# A nanobody against the helix-and-loop surface of YgiN

The binder covers a helical face of the target, the loop that follows it and the start of a strand. The helical face mixes valines with long charged and polar side chains, while the loop offers leucine, glycine and proline. The target is the quinol monooxygenase YgiN from Paraburkholderia, and the binder is a 122-residue nanobody.

Target sequence: MKFTVLAAASFAAVALFSNAASAAQSETLAADPVYAVVHVDIEPPKVPDALPALRAFEAQAKQDPAVASIDILQQTGAENHFTLVEVLKSKAAYDAFVSRPYVRTLRETLQPILGGPFDERLHHVMP

Starting nanobody: QVQLQESGGGSVQPGGSLTLSCAASGYTIRFYAVGWFRQAPGKENEGVAAISWFGGTTTYADSVKGRFTISRDNAKDTVYLRMNSLKPEDTAIYYCASIMVYGKNKKRIGYWGQGTQVTVSS

The predicted pose of the binder on its target:
Amino acid sequence: MKFTVLAAASFAAVALFSNAASAAQSETLAADPVYAVVHVDIEPPKVPDALPALRAFEAQAKQDPAVASIDILQQTGAENHFTLVEVLKSKAAYDAFVSRPYVRTLRETLQPILGGPFDERLHHVMP
Amino acid sequence: QVQLQESGGGSVQPGGSLTLSCAASGYTIRFYAVGWFRQAPGKENEGVAAISWFGGTTTYADSVKGRFTISRDNAKDTVYLRMNSLKPEDTAIYYCASIMVYGKNKKRIGYWGQGTQVTVSS
């Protein structure tokens, strides 16, 4: 049964990539992120009007250097309820993010079709 | 659990000035309209001034127009009420509150501050 020396070279390459991944993960975790959890209650007949605005906001947030990640969640069984899970890289990044024109545009566009007010709560990771 | 805190109250003589501040913690007011309200002894709560979340629209009670100015600094998550030419009838506990606007002209008070005393006496 022939085993090639290529297995040893592949092992060394995997070790190098593992170290790079660990360094990148460590750098990301060293930030002091702000979690902005936003509940959005759209009037049920108006959900089709909200979707383009939410999609445009998500696309712009994913390109925003202040934003570490964003997820727009639609509630199972109550499709007029959305949760925005917005992770900002720092408090300063959060302050920059909330001043963005596209964030303002989302809030202005959604306000007249809300079934209840926005509920935004800021969080830090539990120590 | 206090999420809005007023400051800057105190005692002044008639004609004096004070600036009240309303600061949020654990909760941002940048996306809400904010109102200042007051309650004098033996009187009902009354609206004094309000500012839209953009800061572009302000409203005032007739009794304070031209003397009071509401403003906001969204970078500091703070709303201000500058009070000039104070009169004894301005004596009250002053409260800030977030005003949640939704739908077509629907409003709901979100959170109240704890209040700050303003006393105007000779």

All structures and binding effects described here are computed, not measured. Numbering runs sequentially along each chain and follows no antibody scheme. Every swap is in the binder, and each candidate is built on and compared with the baseline, the best design so far.

## CDR3 at the target loop

The first candidate carries Tyr102Trp, enlarging a CDR3 ring that lies against target Leu114, Gly115, Gly116 and Pro117. Introduced into the baseline, the swap produces a large loss in predicted binding. No reliable bound arrangement emerges, so the new contacts are unknown. The indole may be too bulky among its present neighbours.

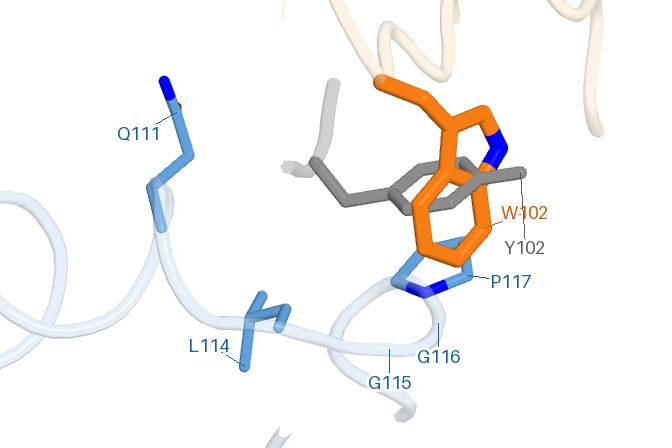
Tyr102Trp is laid onto the baseline pose beside target Gln111 and Leu114 to Pro117, with the old side chain gray, the new one orange and target residues blue. Here and below, any dashes link polar atoms that lie close in one sampled model; some don't hold up in repeat predictions, and the text doesn't count them.

Tyr102Gly removes the same ring from the same loop contact. It weakens predicted binding, though less than tryptophan does, and again leaves the binder's placement uncertain. Glycine-rich backbone and proline make a good resting surface for an aromatic ring, and losing that packing probably costs affinity.

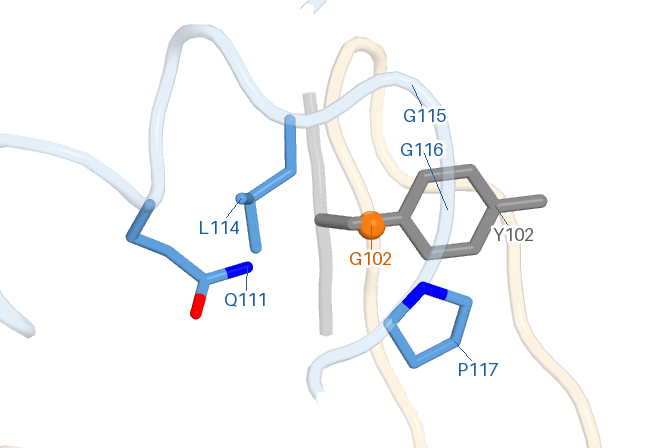
Tyr102Gly is shown with target Gln111 and Leu114 to Pro117.

## CDR2 and CDR1 on the helical face

Phe54Ile puts a branched aliphatic side chain in place of a CDR2 ring that touches target Arg104 and Glu108. I read the prediction as a gain for binding, and Ile54 joins the baseline.

Ile54 touches only Glu108, and the binder shifts. Its Trp53 gains a backbone hydrogen bond to target Arg104 and a hydrogen bond to Gln111. Binder Arg30 trades a salt bridge with target Asp95 for a hydrogen bond to Ser99, and binder Phe31 leaves target Glu120. The benefit may come from this reseating more than from isoleucine's own contact.

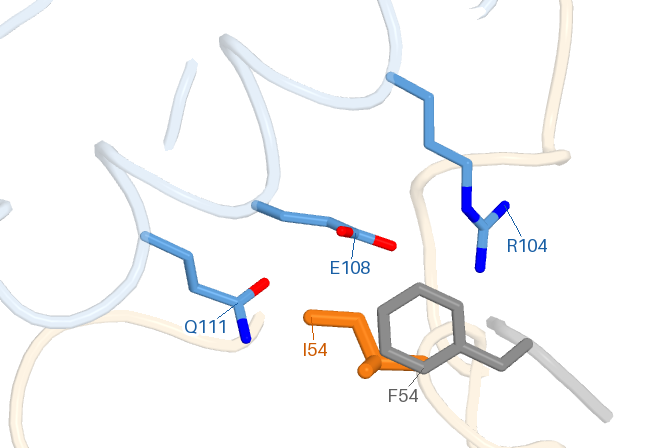
Phe54Ile is shown near target Arg104, Glu108 and Gln111, with the old binder laid onto the new pose.

The next candidate combines Tyr27Phe, Phe31Leu and Gly110Ala. In CDR1, Tyr27 touches target Leu122, and Phe31 sits against target Val98, Val103, Arg104 and Arg107. Gly110 in CDR3 makes no lasting contact. In this variant, predicted recognition of the target is much poorer, with no dependable complex to inspect. Leucine may cover the helical patch less well than a flat ring, but the swaps cannot be separated.

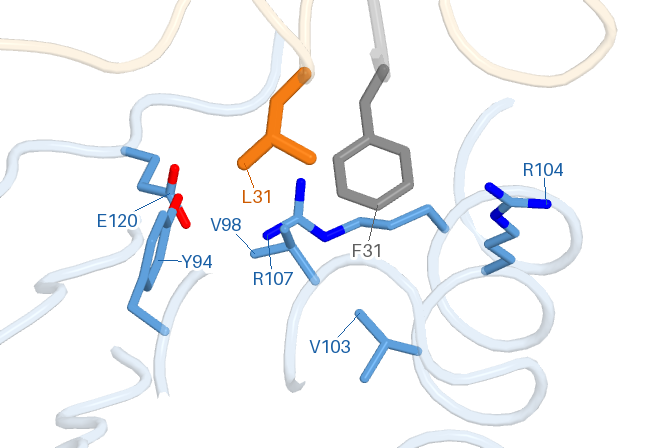
Phe31Leu is shown with target Val98, Val103, Arg104 and Arg107.

## Across the loop and helix contacts

Ile54Asp, Tyr102Met and Gly103His come together. Ile54 rests on target Glu108, Tyr102 covers the target loop, and Gly103 forms backbone-to-backbone hydrogen bonds with target Gln111 and Leu114. With these swaps, the computed verdict is severe impairment. The binder finds no convincing position. Aspartate could repel Glu108, methionine gives up the ring, and histidine could disturb the backbone pairing.

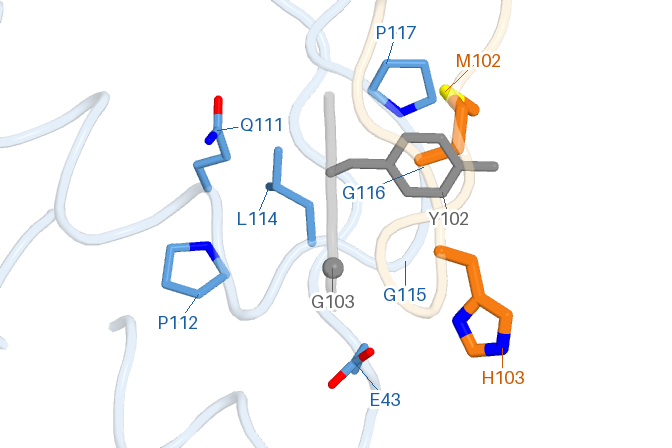
Tyr102Met and Gly103His are laid onto the baseline pose near target Gln111, Pro112 and Leu114 to Pro117.

Gly103Ala, Gly110Asp and Tyr111Ile all lie in CDR3, and of the old residues only Gly103 steadily engages the target, through its backbone. Introduced into the baseline, they produce a large loss in modelled binding and leave the interface unresolved. Even a methyl group may crowd the close approach at 103, although the other swaps could alter the shape of CDR3.

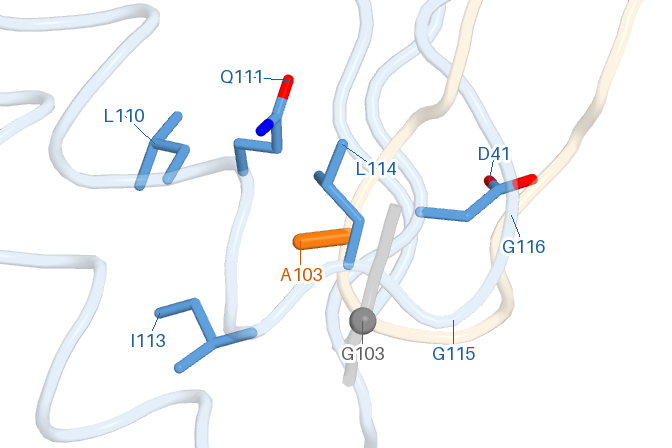
Gly103Ala is laid onto the baseline pose near target Leu110, Gln111 and Leu114.

Another candidate carries Phe31Tyr, Trp53Phe and Tyr111Phe. Phe31 occupies the valine and arginine patch. Trp53 lies along target Arg104, Arg107, Glu108 and Gln111, while binder Tyr111 has no stable contact. The combination sharply weakens predicted binding, and its contacts cannot be assigned. Phenylalanine lacks the indole NH that could bond to Gln111, and a hydroxyl at 31 may be costly to bury.

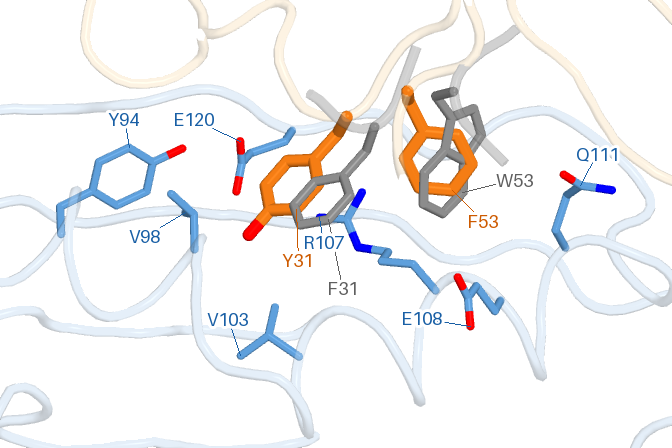
Phe31Tyr and Trp53Phe are shown with target Val98, Val103, Arg107, Glu108 and Gln111.

Tyr102Trp returns, now on the Ile54 baseline, where tyrosine still covers target Leu114 to Pro117. As I read the prediction, this is a large loss for binding. No trustworthy placement results, so the CDR2 change is apparently not enough to accommodate the larger ring.

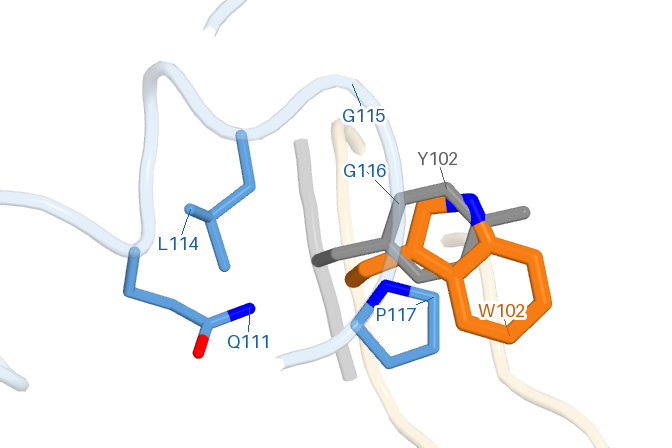
Tyr102Trp is shown beside target Gln111 and Leu114 to Pro117.

Met100Trp replaces a flexible CDR3 side chain that leans on target Pro117. In this variant, modelled recognition is poorer. Trp100 still touches Pro117, so the contacts alone do not explain the drop. Its rigid bulk finds no new partner and may crowd nearby binder residues.

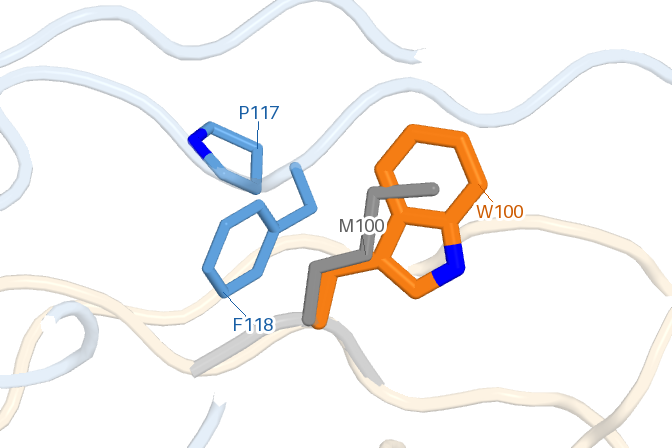
Met100Trp is shown with target Pro117 and Phe118.

Tyr27Phe, Phe31Ile and Ile54Phe alter the residues touching target Leu122, the valine and arginine patch, and Glu108, respectively. The computed verdict is strong impairment, without a settled binding mode. Restoring Phe54 undoes an earlier gain and plausibly contributes, while the CDR1 swaps may add to the loss.

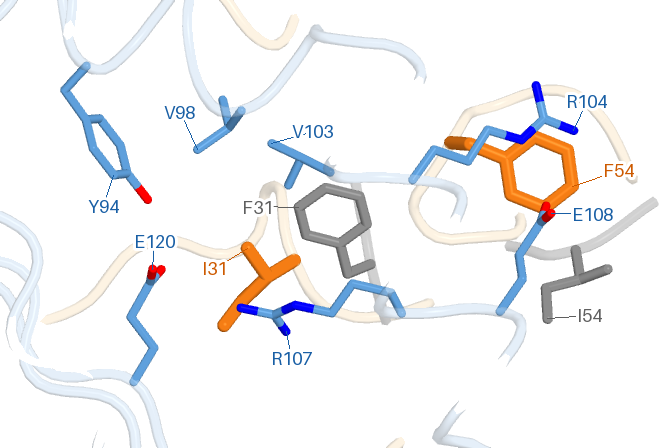
Phe31Ile and Ile54Phe are shown with target Val98, Val103, Arg104, Arg107 and Glu108.

Tyr102Leu, Gly103Gln and Gly110Val change the ring on the target loop, the backbone-bonded glycine beside it and a glycine without steady contact. Together they produce a large loss in expected binding, and the bound geometry is uncertain. This fits a need for an aromatic residue followed by glycine, though Gly103 is never swapped alone.

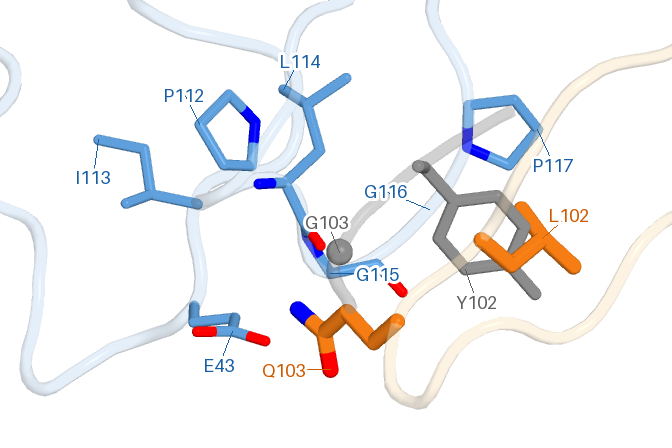
Tyr102Leu and Gly103Gln are laid onto the baseline pose beside target Pro112 to Pro117.

Phe31Tyr and Trp53Phe, both at contacts with the helical face, now come with Tyr111Val at a position that does not steadily touch the target. The set greatly weakens predicted binding and yields no credible complex. The result is similar with phenylalanine or valine at 111, which points toward the shared swaps, although losing Tyr111 could itself matter.

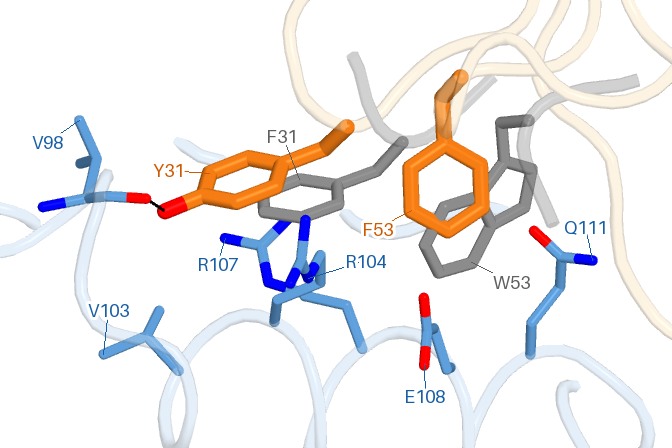
Phe31Tyr and Trp53Phe are shown with target Val98, Val103, Arg104, Arg107 and Gln111.

Ala33Asp, Met100Asn and Tyr102Trp form the next candidate. Ala33 in CDR1 has no lasting contact, Met100 touches target Pro117, and Tyr102 spans target Leu114 to Pro117. I read this prediction as a large gain for binding, and all three swaps enter the baseline.

Asn100 keeps the Pro117 contact, Trp102 covers the same loop residues as tyrosine, and Asp33 has no steady partner on the target. Binder Tyr27 gains a hydrogen bond to the backbone of target Leu122, while binder Arg108 leaves Pro117. Since Tyr102Trp alone fares badly on both earlier baselines, its companions matter. The smaller Asn100 may make room for the indole, or Asp33 may reshape the binder's loops, but no single swap can take the credit.

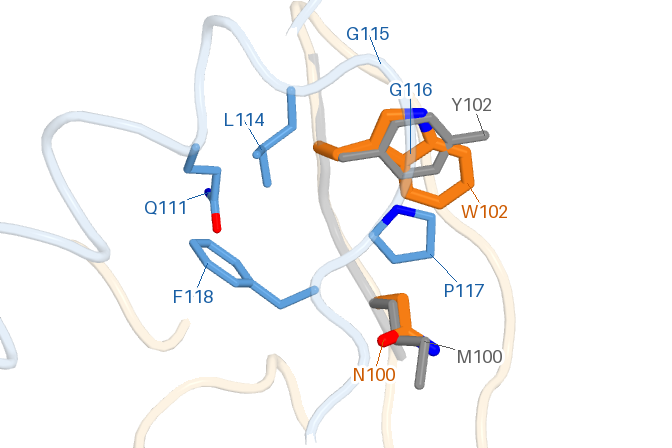
Tyr102Trp and Met100Asn are shown with target Gln111 and Leu114 to Phe118.

## The CDR1 edge

Arg30Asn shortens a side chain that lies over target Val98 and Ser99 and hydrogen bonds to the serine. In this variant, predicted recognition is poorer. Asn30 only grazes target Val98, Ser99 and Arg104. The binder shifts, its Tyr27 loses the bond to target Leu122, and its Trp102 slips off target Gly115. Arginine's reach probably helps hold this edge in place.

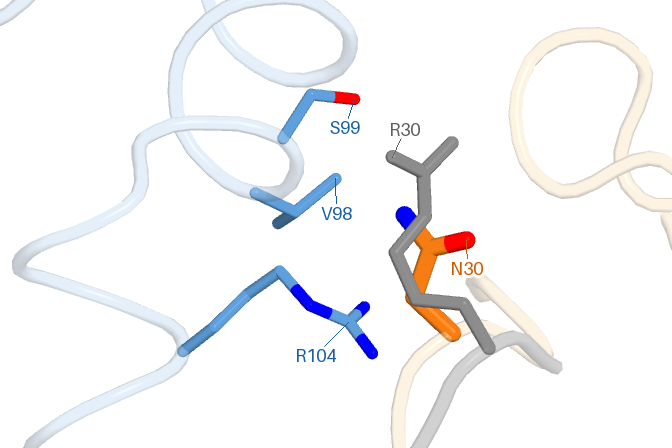
Arg30Asn is shown with target Val98, Ser99 and Arg104.

Arg30Tyr, Tyr32Trp and Lys104Leu replace that same arginine along with CDR1 and CDR3 residues that lack steady contacts. The computed verdict is severe impairment.

Tyr30 keeps target Val98 but loses Ser99. Trp32 reaches target Pro117 and hydrogen bonds to the Phe118 backbone, while Leu104 remains unengaged. As the binder shifts, its Tyr27 moves from target Leu122 to Arg121, its Thr28 moves from Val98 to Glu120, and its Phe31 picks up Phe118. These new contacts apparently fail to repay the ones displaced.

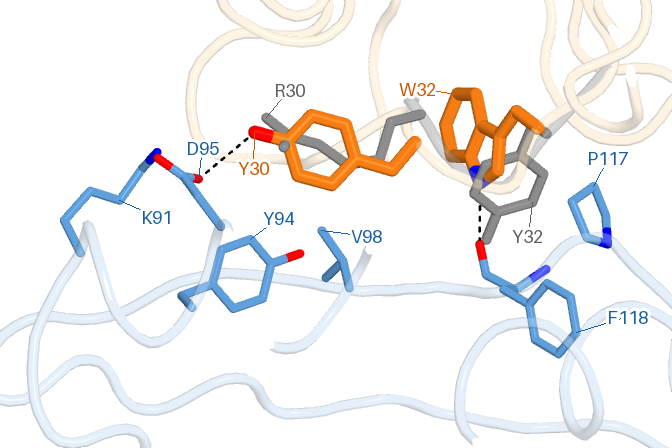
Arg30Tyr and Tyr32Trp are shown near target Val98, Pro117 and Phe118, with the old binder laid onto the new pose.

## The whole interface

The best design carries Ala33Asp, Phe54Ile, Met100Asn and Tyr102Trp. It is predicted to bind far better than the start, with moderate confidence in the modelled interface.

Final nanobody: QVQLQESGGGSVQPGGSLTLSCAASGYTIRFYDVGWFRQAPGKENEGVAAISWIGGTTTYADSVKGRFTISRDNAKDTVYLRMNSLKPEDTAIYYCASINVWGKNKKRIGYWGQGTQVTVSS

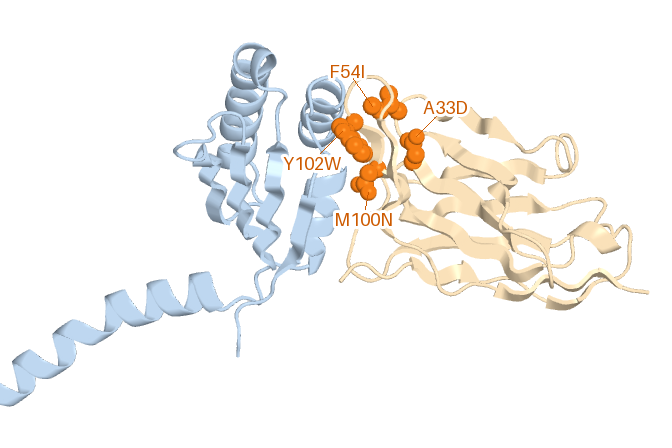
The final complex shows the target in pale blue and the binder in pale orange, with side chains that differ from the start as orange spheres.

On the helical face, the predictions favor binder Phe31 and Trp53 against the target's valines and long side chains, with isoleucine over phenylalanine at 54. At the edge, they favor the long Arg30 reaching target Ser99 and Tyr27 meeting target Leu122. On the target loop, they favor an aromatic residue at binder 102, followed by Gly103 for backbone pairing with target Gln111. Tryptophan at 102 is favored only in company with Asp33 and Asn100.

The predictions argue against tryptophan at 100, shortening Arg30, and stripping or enlarging the ring at 102 in isolation. They also disfavor every candidate that replaces Tyr27, Phe31, Trp53 or Gly103, though that evidence comes entirely from combined swaps.